User: What is the target?

Reply: It is a bacterial four helix bundle protein. The site lies along its helices, where tyrosines and aliphatic side chains sit among charged residues, many of them lysines and arginines.

User: Here is the target: MEIKTFEDLDVWKLARELRRNIYKVTKTYPKDETYRLVDQMRRAAISSTANIAEGFGRFHYQENIQFCRQSRGSLYEIVDHLITSNDEGYLTDEKYQSMKAHSYRTIKVMNGYIAMLKKKKDSS

And the starting minibinder, 64 residues long: MTLFELLKENYDDDDDDDDDQDIRDFIEKAKNFSDEDFIEILIIAYDFSEEEAKVFAKARRKDV

This is the structural model for those sequences.
Amino acid sequence: MEIKTFEDLDVWKLARELRRNIYKVTKTYPKDETYRLVDQMRRAAISSTANIAEGFGRFHYQENIQFCRQSRGSLYEIVDHLITSNDEGYLTDEKYQSMKAHSYRTIKVMNGYIAMLKKKKDSS
Amino acid sequence: MTLFELLKENYDDDDDDDDDQDIRDFIEKAKNFSDEDFIEILIIAYDFSEEEAKVFAKARRKDV
Repeated sequence: MEIKTFEDLDVWKLARELRRNIYKVTKTYPKDETYRLVDQMRRAAISSTANIAEGFGRFHYQENIQFCRQSRGSLYEIVDHLITSNDEGYLTDEKYQSMKAHSYRTIKVMNGYIAMLKKKKDSS
Repeated sequence: MTLFELLKENYDDDDDDDDDQDIRDFIEKAKNFSDEDFIEILIIAYDFSEEEAKVFAKARRKDV
């Protein structure tokens, strides 16, 4: 597949779908969480996609890698927030497990993308 | 062995400068995971076997 923009990246597509799911499930969270857990989850979800896009626009591979690391940090934070959501009873077990698995898959694809960028950096 | 050393040994690390940072970032971000969640992310995202992931979870408990 030809990569012309960050939207063509599998890791971005996975992070985008996770972001969409975060927005969907957090609409049902208690109102007390609006400026607490919900805000934190949505910020992490936005950051996960935005950092991939920012890194893609960088000329130097090392800069792209560092933005990808920031995105992956946000993905780890999403996992932590999903655990908190489950602890507080905001998610069904099925939804919790599904979104957590999606987060892990996104991290796996991110790890592969970072590894590829490291190889390109070392070849240049 | 520390968790860091165990993870480093199991990566195919042919002197890549950035692997240490990736390992340290993971350890810090996963520090509050339960053993079950820690094992699961190692299997799914990092392709370790269940047996390897259990060894890493035990090592993580000792590092704390």

How do they meet?

Reply: All structures and binding effects here are computed, and none is measured. The binder's second helix brings aspartates to target Arg69, Arg72 and Lys118, and Phe26 to target Tyr76. Its loop residue Phe33 rests on target Val79 and Ile83, and its third helix runs along the target from Lys100 to Asn111.

User: Would you expect Y11N/Y46E to help this binder engage the target?

Reply: No, it should hinder engagement, so the start remains the running best. Binder position 11, in a loop, has no stable contact either way. At binder position 46, glutamate keeps the hydrogen bond to target Tyr76 but trades packing against target Ile107 and Asn111 for a hydrogen bond to Asn111. This round cannot separate the two changes.

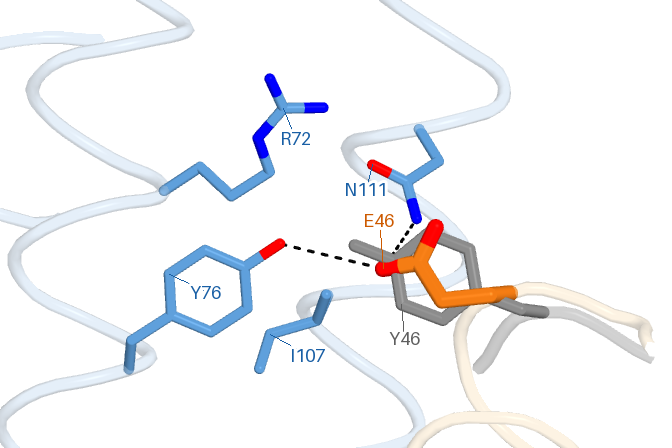
Y46E near target Arg72, Tyr76, Ile107 and Asn111, with the old side chain gray, the new one orange and target residues blue. Here and below, any dashes link polar atoms that lie close in one sampled model; only those that persist from model to model count as bonds in the text.

User: Is Q21M/A45E tolerated without loss of affinity?

Reply: No, predicted affinity falls sharply. In the running best, binder Gln21 leans on target Arg69, and binder Ala45 fits against target Ile107 and Lys108. The variant cannot be placed reliably. Glutamate may crowd the alanine's space, though methionine could also contribute.

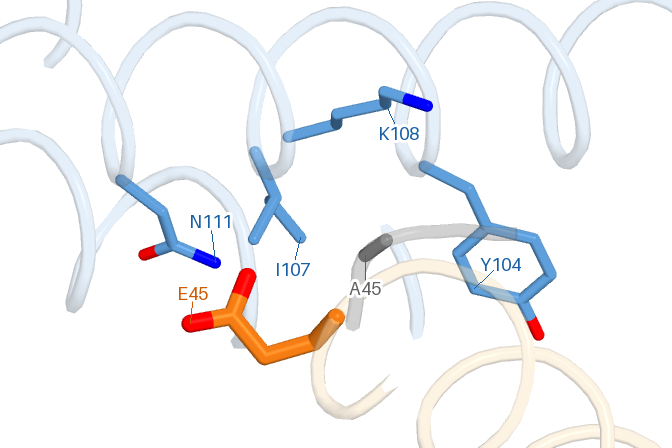
A45E laid onto the earlier pose, with target Tyr104, Ile107, Lys108 and Asn111.

User: Is the D19A/F33E variant worse at binding than the running best?

Reply: Yes, it is predicted to be far worse, with no dependable bound arrangement. It removes binder Asp19's salt bridge to target Lys118 and puts a charge where binder Phe33 covers target Val79 and Ile83. Either could be costly.

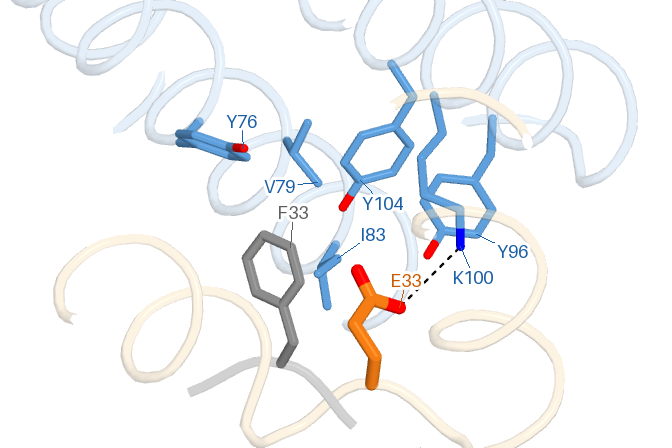
F33E with target Tyr76, Val79, Ile83 and Lys100.

User: Is A30T/I44Y harmful or helpful to the complex?

Reply: Helpful in the predictions, and it becomes the running best. Binder position 30, in the second helix, has no steady contact before or after. In the third helix, binder Tyr44 lies against target Tyr104 as isoleucine does, perhaps offering a broader surface. Elsewhere, binder Asp19 gains a salt bridge to target Arg69, while binder Asp22 loses one to target Lys118. Neither change can take sole credit.

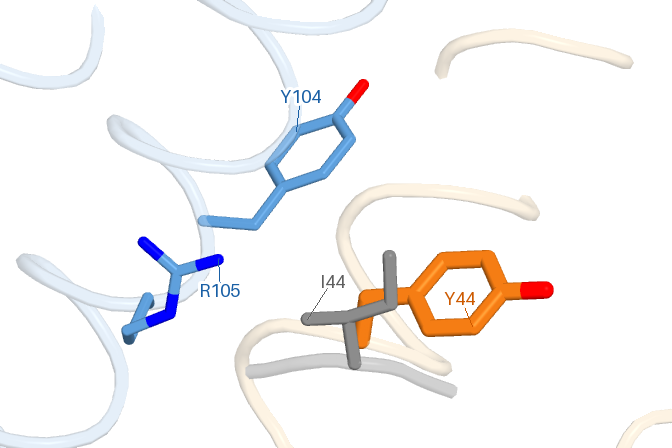
I44Y with target Tyr104 and Arg105.

User: True or false: adding Y11W would boost affinity.

Reply: False; predicted affinity stays about level, and the change is not kept. Binder Tyr11 only grazes target Lys118, and tryptophan finds no lasting partner. Contacts around target Arg69 rearrange without evident benefit.

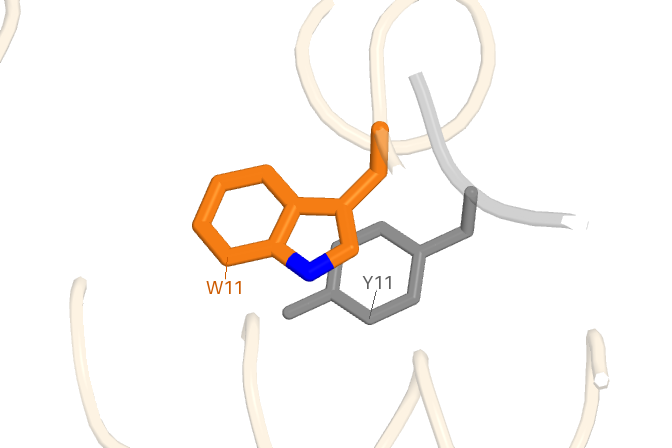
Y11W with the old binder laid onto the new pose and no target residue close enough to draw.

User: Is binding enhanced by A45G?

Reply: No, modelled binding is essentially unaltered, so alanine stays. Glycine gives up the methyl group's contact with target Tyr104 and Ile107 but retains the backbone hydrogen bond to target Asn111. Binder Ile41 now reaches target Ile107, which may compensate.

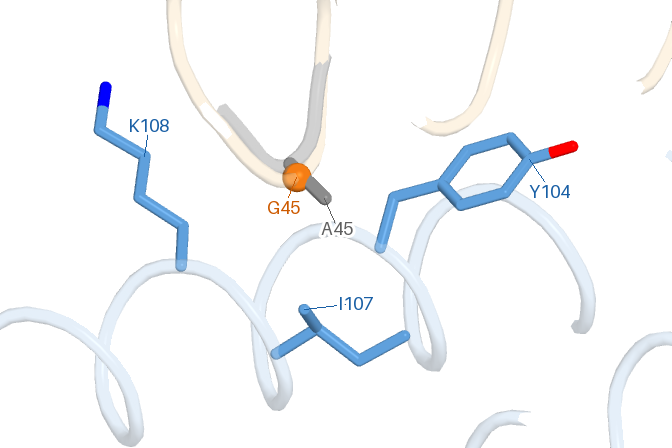
A45G with target Tyr104, Ile107 and Lys108.

User: Would you expect E40D/I41V to help engagement?

Reply: No, it should hinder it. Both of these third-helix side chains get shorter. Binder Asp40 still touches target Tyr104 but lacks glutamate's hydrogen bond to it and salt bridge to target Lys100. Binder Val41 keeps target Tyr104 but loses Tyr76. Reach seems to matter at one or both positions.

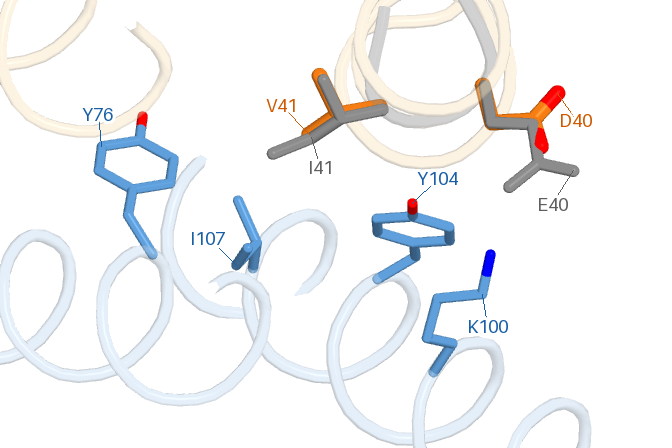
E40D/I41V with target Tyr76, Lys100, Tyr104 and Ile107.

User: Is Y44F/V55E tolerated without loss of affinity?

Reply: Yes, computed affinity is about unchanged, and the running best stands. Binder Phe44 preserves the ring contact with target Tyr104. Binder position 55, in the fourth helix, makes no regular contact as either valine or glutamate.

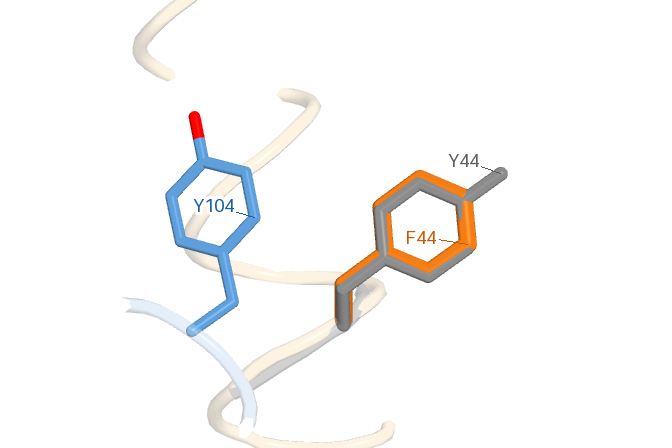
Y44F with target Tyr104.

User: Is F26W/F33I worse at binding than the running best?

Reply: Yes, far worse by prediction, and its placement is uncertain. In the running best, binder Phe26 meets target Tyr76, and binder Phe33 spans target Val79, Asp80 and Ile83. Tryptophan may be too bulky, or branched isoleucine a poor substitute for a flat ring.

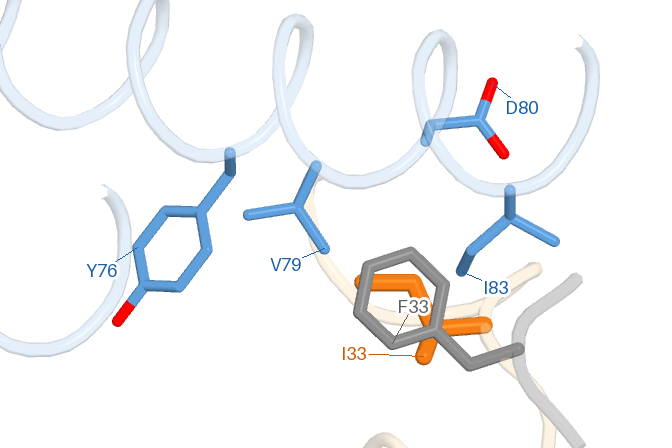
F33I with target Tyr76, Val79, Asp80 and Ile83.

User: Is F33N/D47Q harmful or helpful to the complex?

Reply: Very harmful, as modelled. Binder Asn33 loses the phenylalanine's hold on target Val79, Asp80 and Ile83. Binder Gln47, in a loop, still touches target Lys108 but, being neutral, cannot keep aspartate's salt bridge. The results so far suggest that binder Phe33 matters, although each replacement comes with another change.

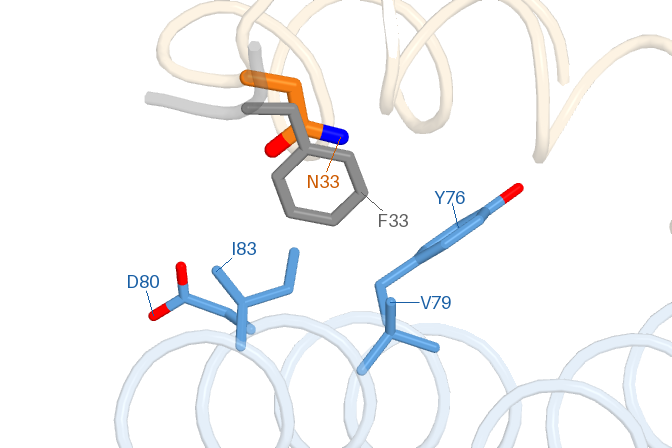
F33N with target Tyr76, Val79, Asp80 and Ile83.

User: True or false: A45W would boost affinity.

Reply: False; expected affinity drops steeply, and no convincing complex emerges. Binder Ala45 sits against target Tyr104 and Ile107, with its backbone bonded to target Asn111. Since glycine is tolerated, the likely problem is that the helices approach too closely to admit a large ring.

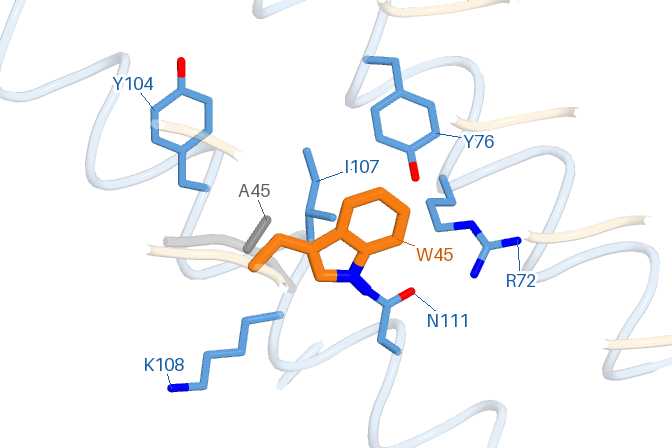
A45W with target Tyr76, Tyr104, Ile107 and Asn111.

User: Is binding enhanced by D37K?

Reply: No, predicted binding is diminished. This third-helix binder position still touches target Ile83, but its salt bridge to target Lys100 gives way to two neighbouring positive charges. Lost attraction and added repulsion plausibly explain the decline.

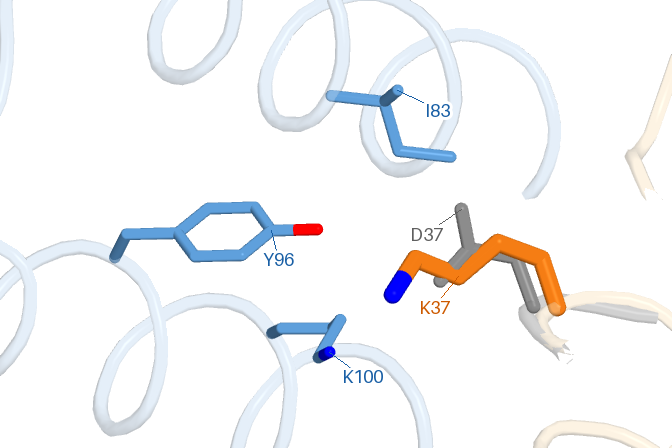
D37K with target Ile83, Tyr96 and Lys100.

User: Would you expect D22Q/A45L to help engagement?

Reply: No, it should hinder it greatly, and the variant has no trustworthy placement. Glutamine removes the charge that pairs binder Asp22 with target Arg69 and Arg72. Leucine adds bulk beside target Tyr104 and Ile107, where room appears scarce. Their shares of the loss are unknown.

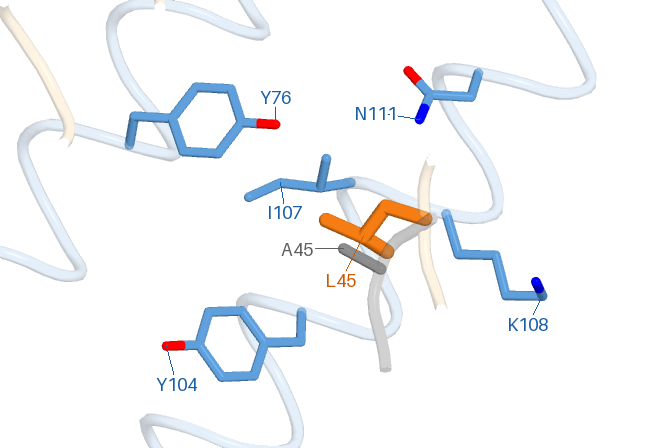
A45L with target Tyr76, Tyr104, Ile107 and Asn111.

User: Is E40I tolerated without loss of affinity?

Reply: No, computed affinity is lost. Isoleucine stays against target Tyr104 but can form neither glutamate's hydrogen bond to it nor the salt bridge to target Lys100. Binder Asp37 picks up a hydrogen bond to target Tyr104, apparently too little to compensate.

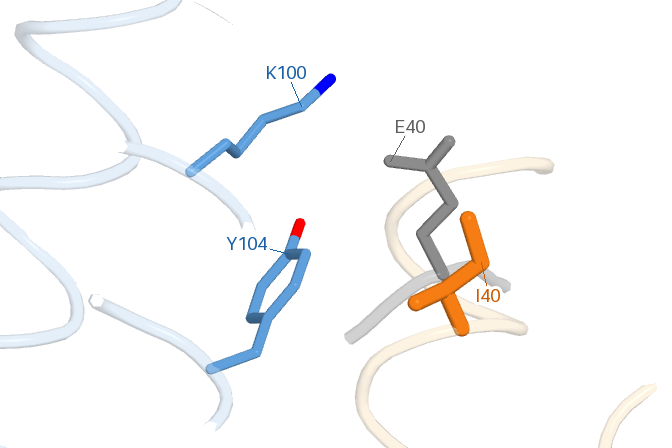
E40I with target Lys100 and Tyr104.

User: Is Y44F alone worse at binding than the running best?

Reply: No, they are predicted to be comparable, and tyrosine stays. Either ring lies against target Tyr104, so the hydroxyl of binder Tyr44 seems dispensable.

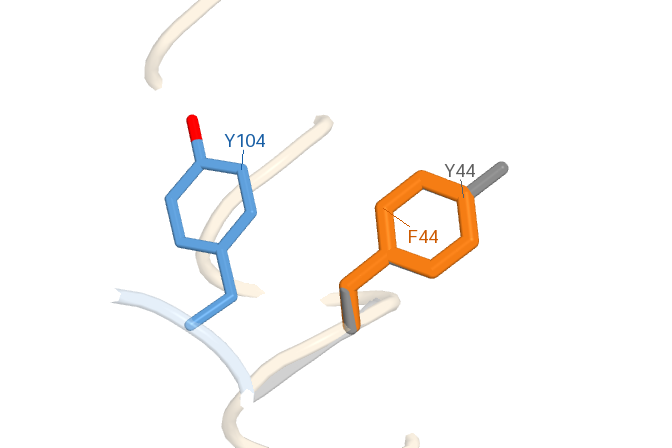
Y44F beside target Tyr104.

User: Is I41Q/A45W harmful or helpful to the complex?

Reply: Severely harmful in the predictions, which give no reliable bound structure. Glutamine puts a polar group where binder Ile41 bridges target Tyr76 and Tyr104. However, A45W alone already brings a large predicted loss, so this round says little about binder position 41.

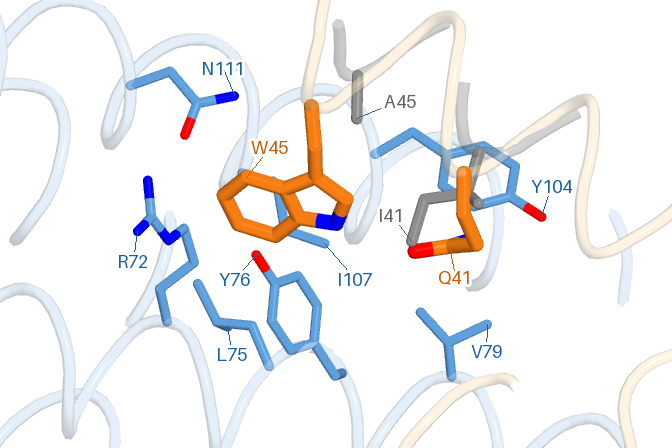
I41Q/A45W laid onto the earlier pose, with target Tyr76, Tyr104, Ile107 and Asn111.

User: Is binding enhanced by Y46E alone?

Reply: Yes, predicted binding is enhanced, and this becomes the running best. Binder Glu46 gives up tyrosine's packing against target Ile107 and Asn111, and hydrogen bonds to both target Tyr76 and Asn111. Binder Asp22 also regains its salt bridge to target Lys118. A carboxylate may suit this polar spot on a positively charged face.

Binder Glu46 makes the same bonds in the first round, where the variant fares worse, so those bonds alone do not explain the result. The difference could lie in Y11N there or in A30T/I44Y here.

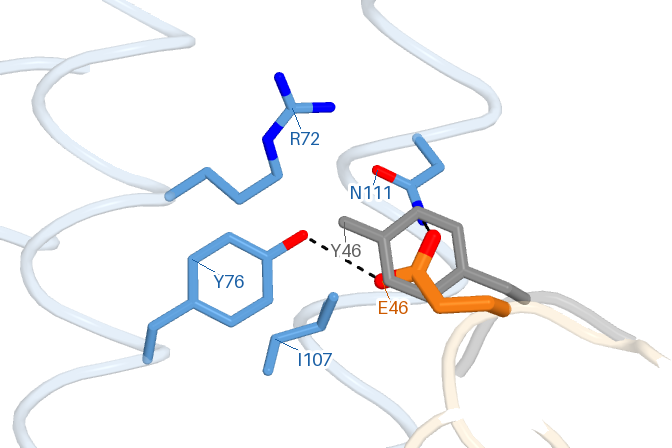
Y46E with target Arg72, Tyr76, Ile107 and Asn111.

User: Which design is best overall?

Reply: The one carrying A30T/I44Y/Y46E. It is predicted to bind far better than the start, and its interface is modelled with confidence.

Its sequence is: MTLFELLKENYDDDDDDDDDQDIRDFIEKTKNFSDEDFIEILIYAEDFSEEEAKVFAKARRKDV

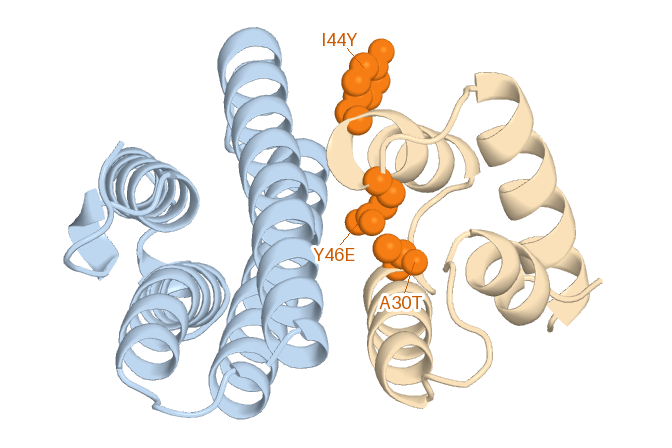
The whole final complex, with the target pale blue, the binder pale orange and the A30T/I44Y/Y46E side chains as orange spheres.

User: What does this target want from a binder?

Reply: The predictions favor a hydrophobic centre bordered by acidic side chains. In the centre, binder Phe26 and Ile41 meet target Tyr76, and binder Phe33 covers target Val79 and Ile83. Either tyrosine or phenylalanine serves at binder position 44, against target Tyr104, though the gain from a ring is never separated from A30T. Binder position 45 does best kept small, as alanine or glycine.

Around that centre, they favor binder Asp37 and Glu40 facing target Lys100, each supported by a single change, and, in this background, binder Glu46 bonded to target Tyr76 and Asn111. Binder Asp18, Asp19 and Asp22 pair with the target's cluster of Arg69, Arg72 and Lys118, and binder Asp47 with target Lys108, though their individual worth is untested.

The predictions argue against bulk at binder position 45, a positive charge at 37 and a nonpolar residue at 40. Less certainly, because the changes come in pairs, they also argue against replacing binder Phe33 or shortening the side chains at 40 and 41.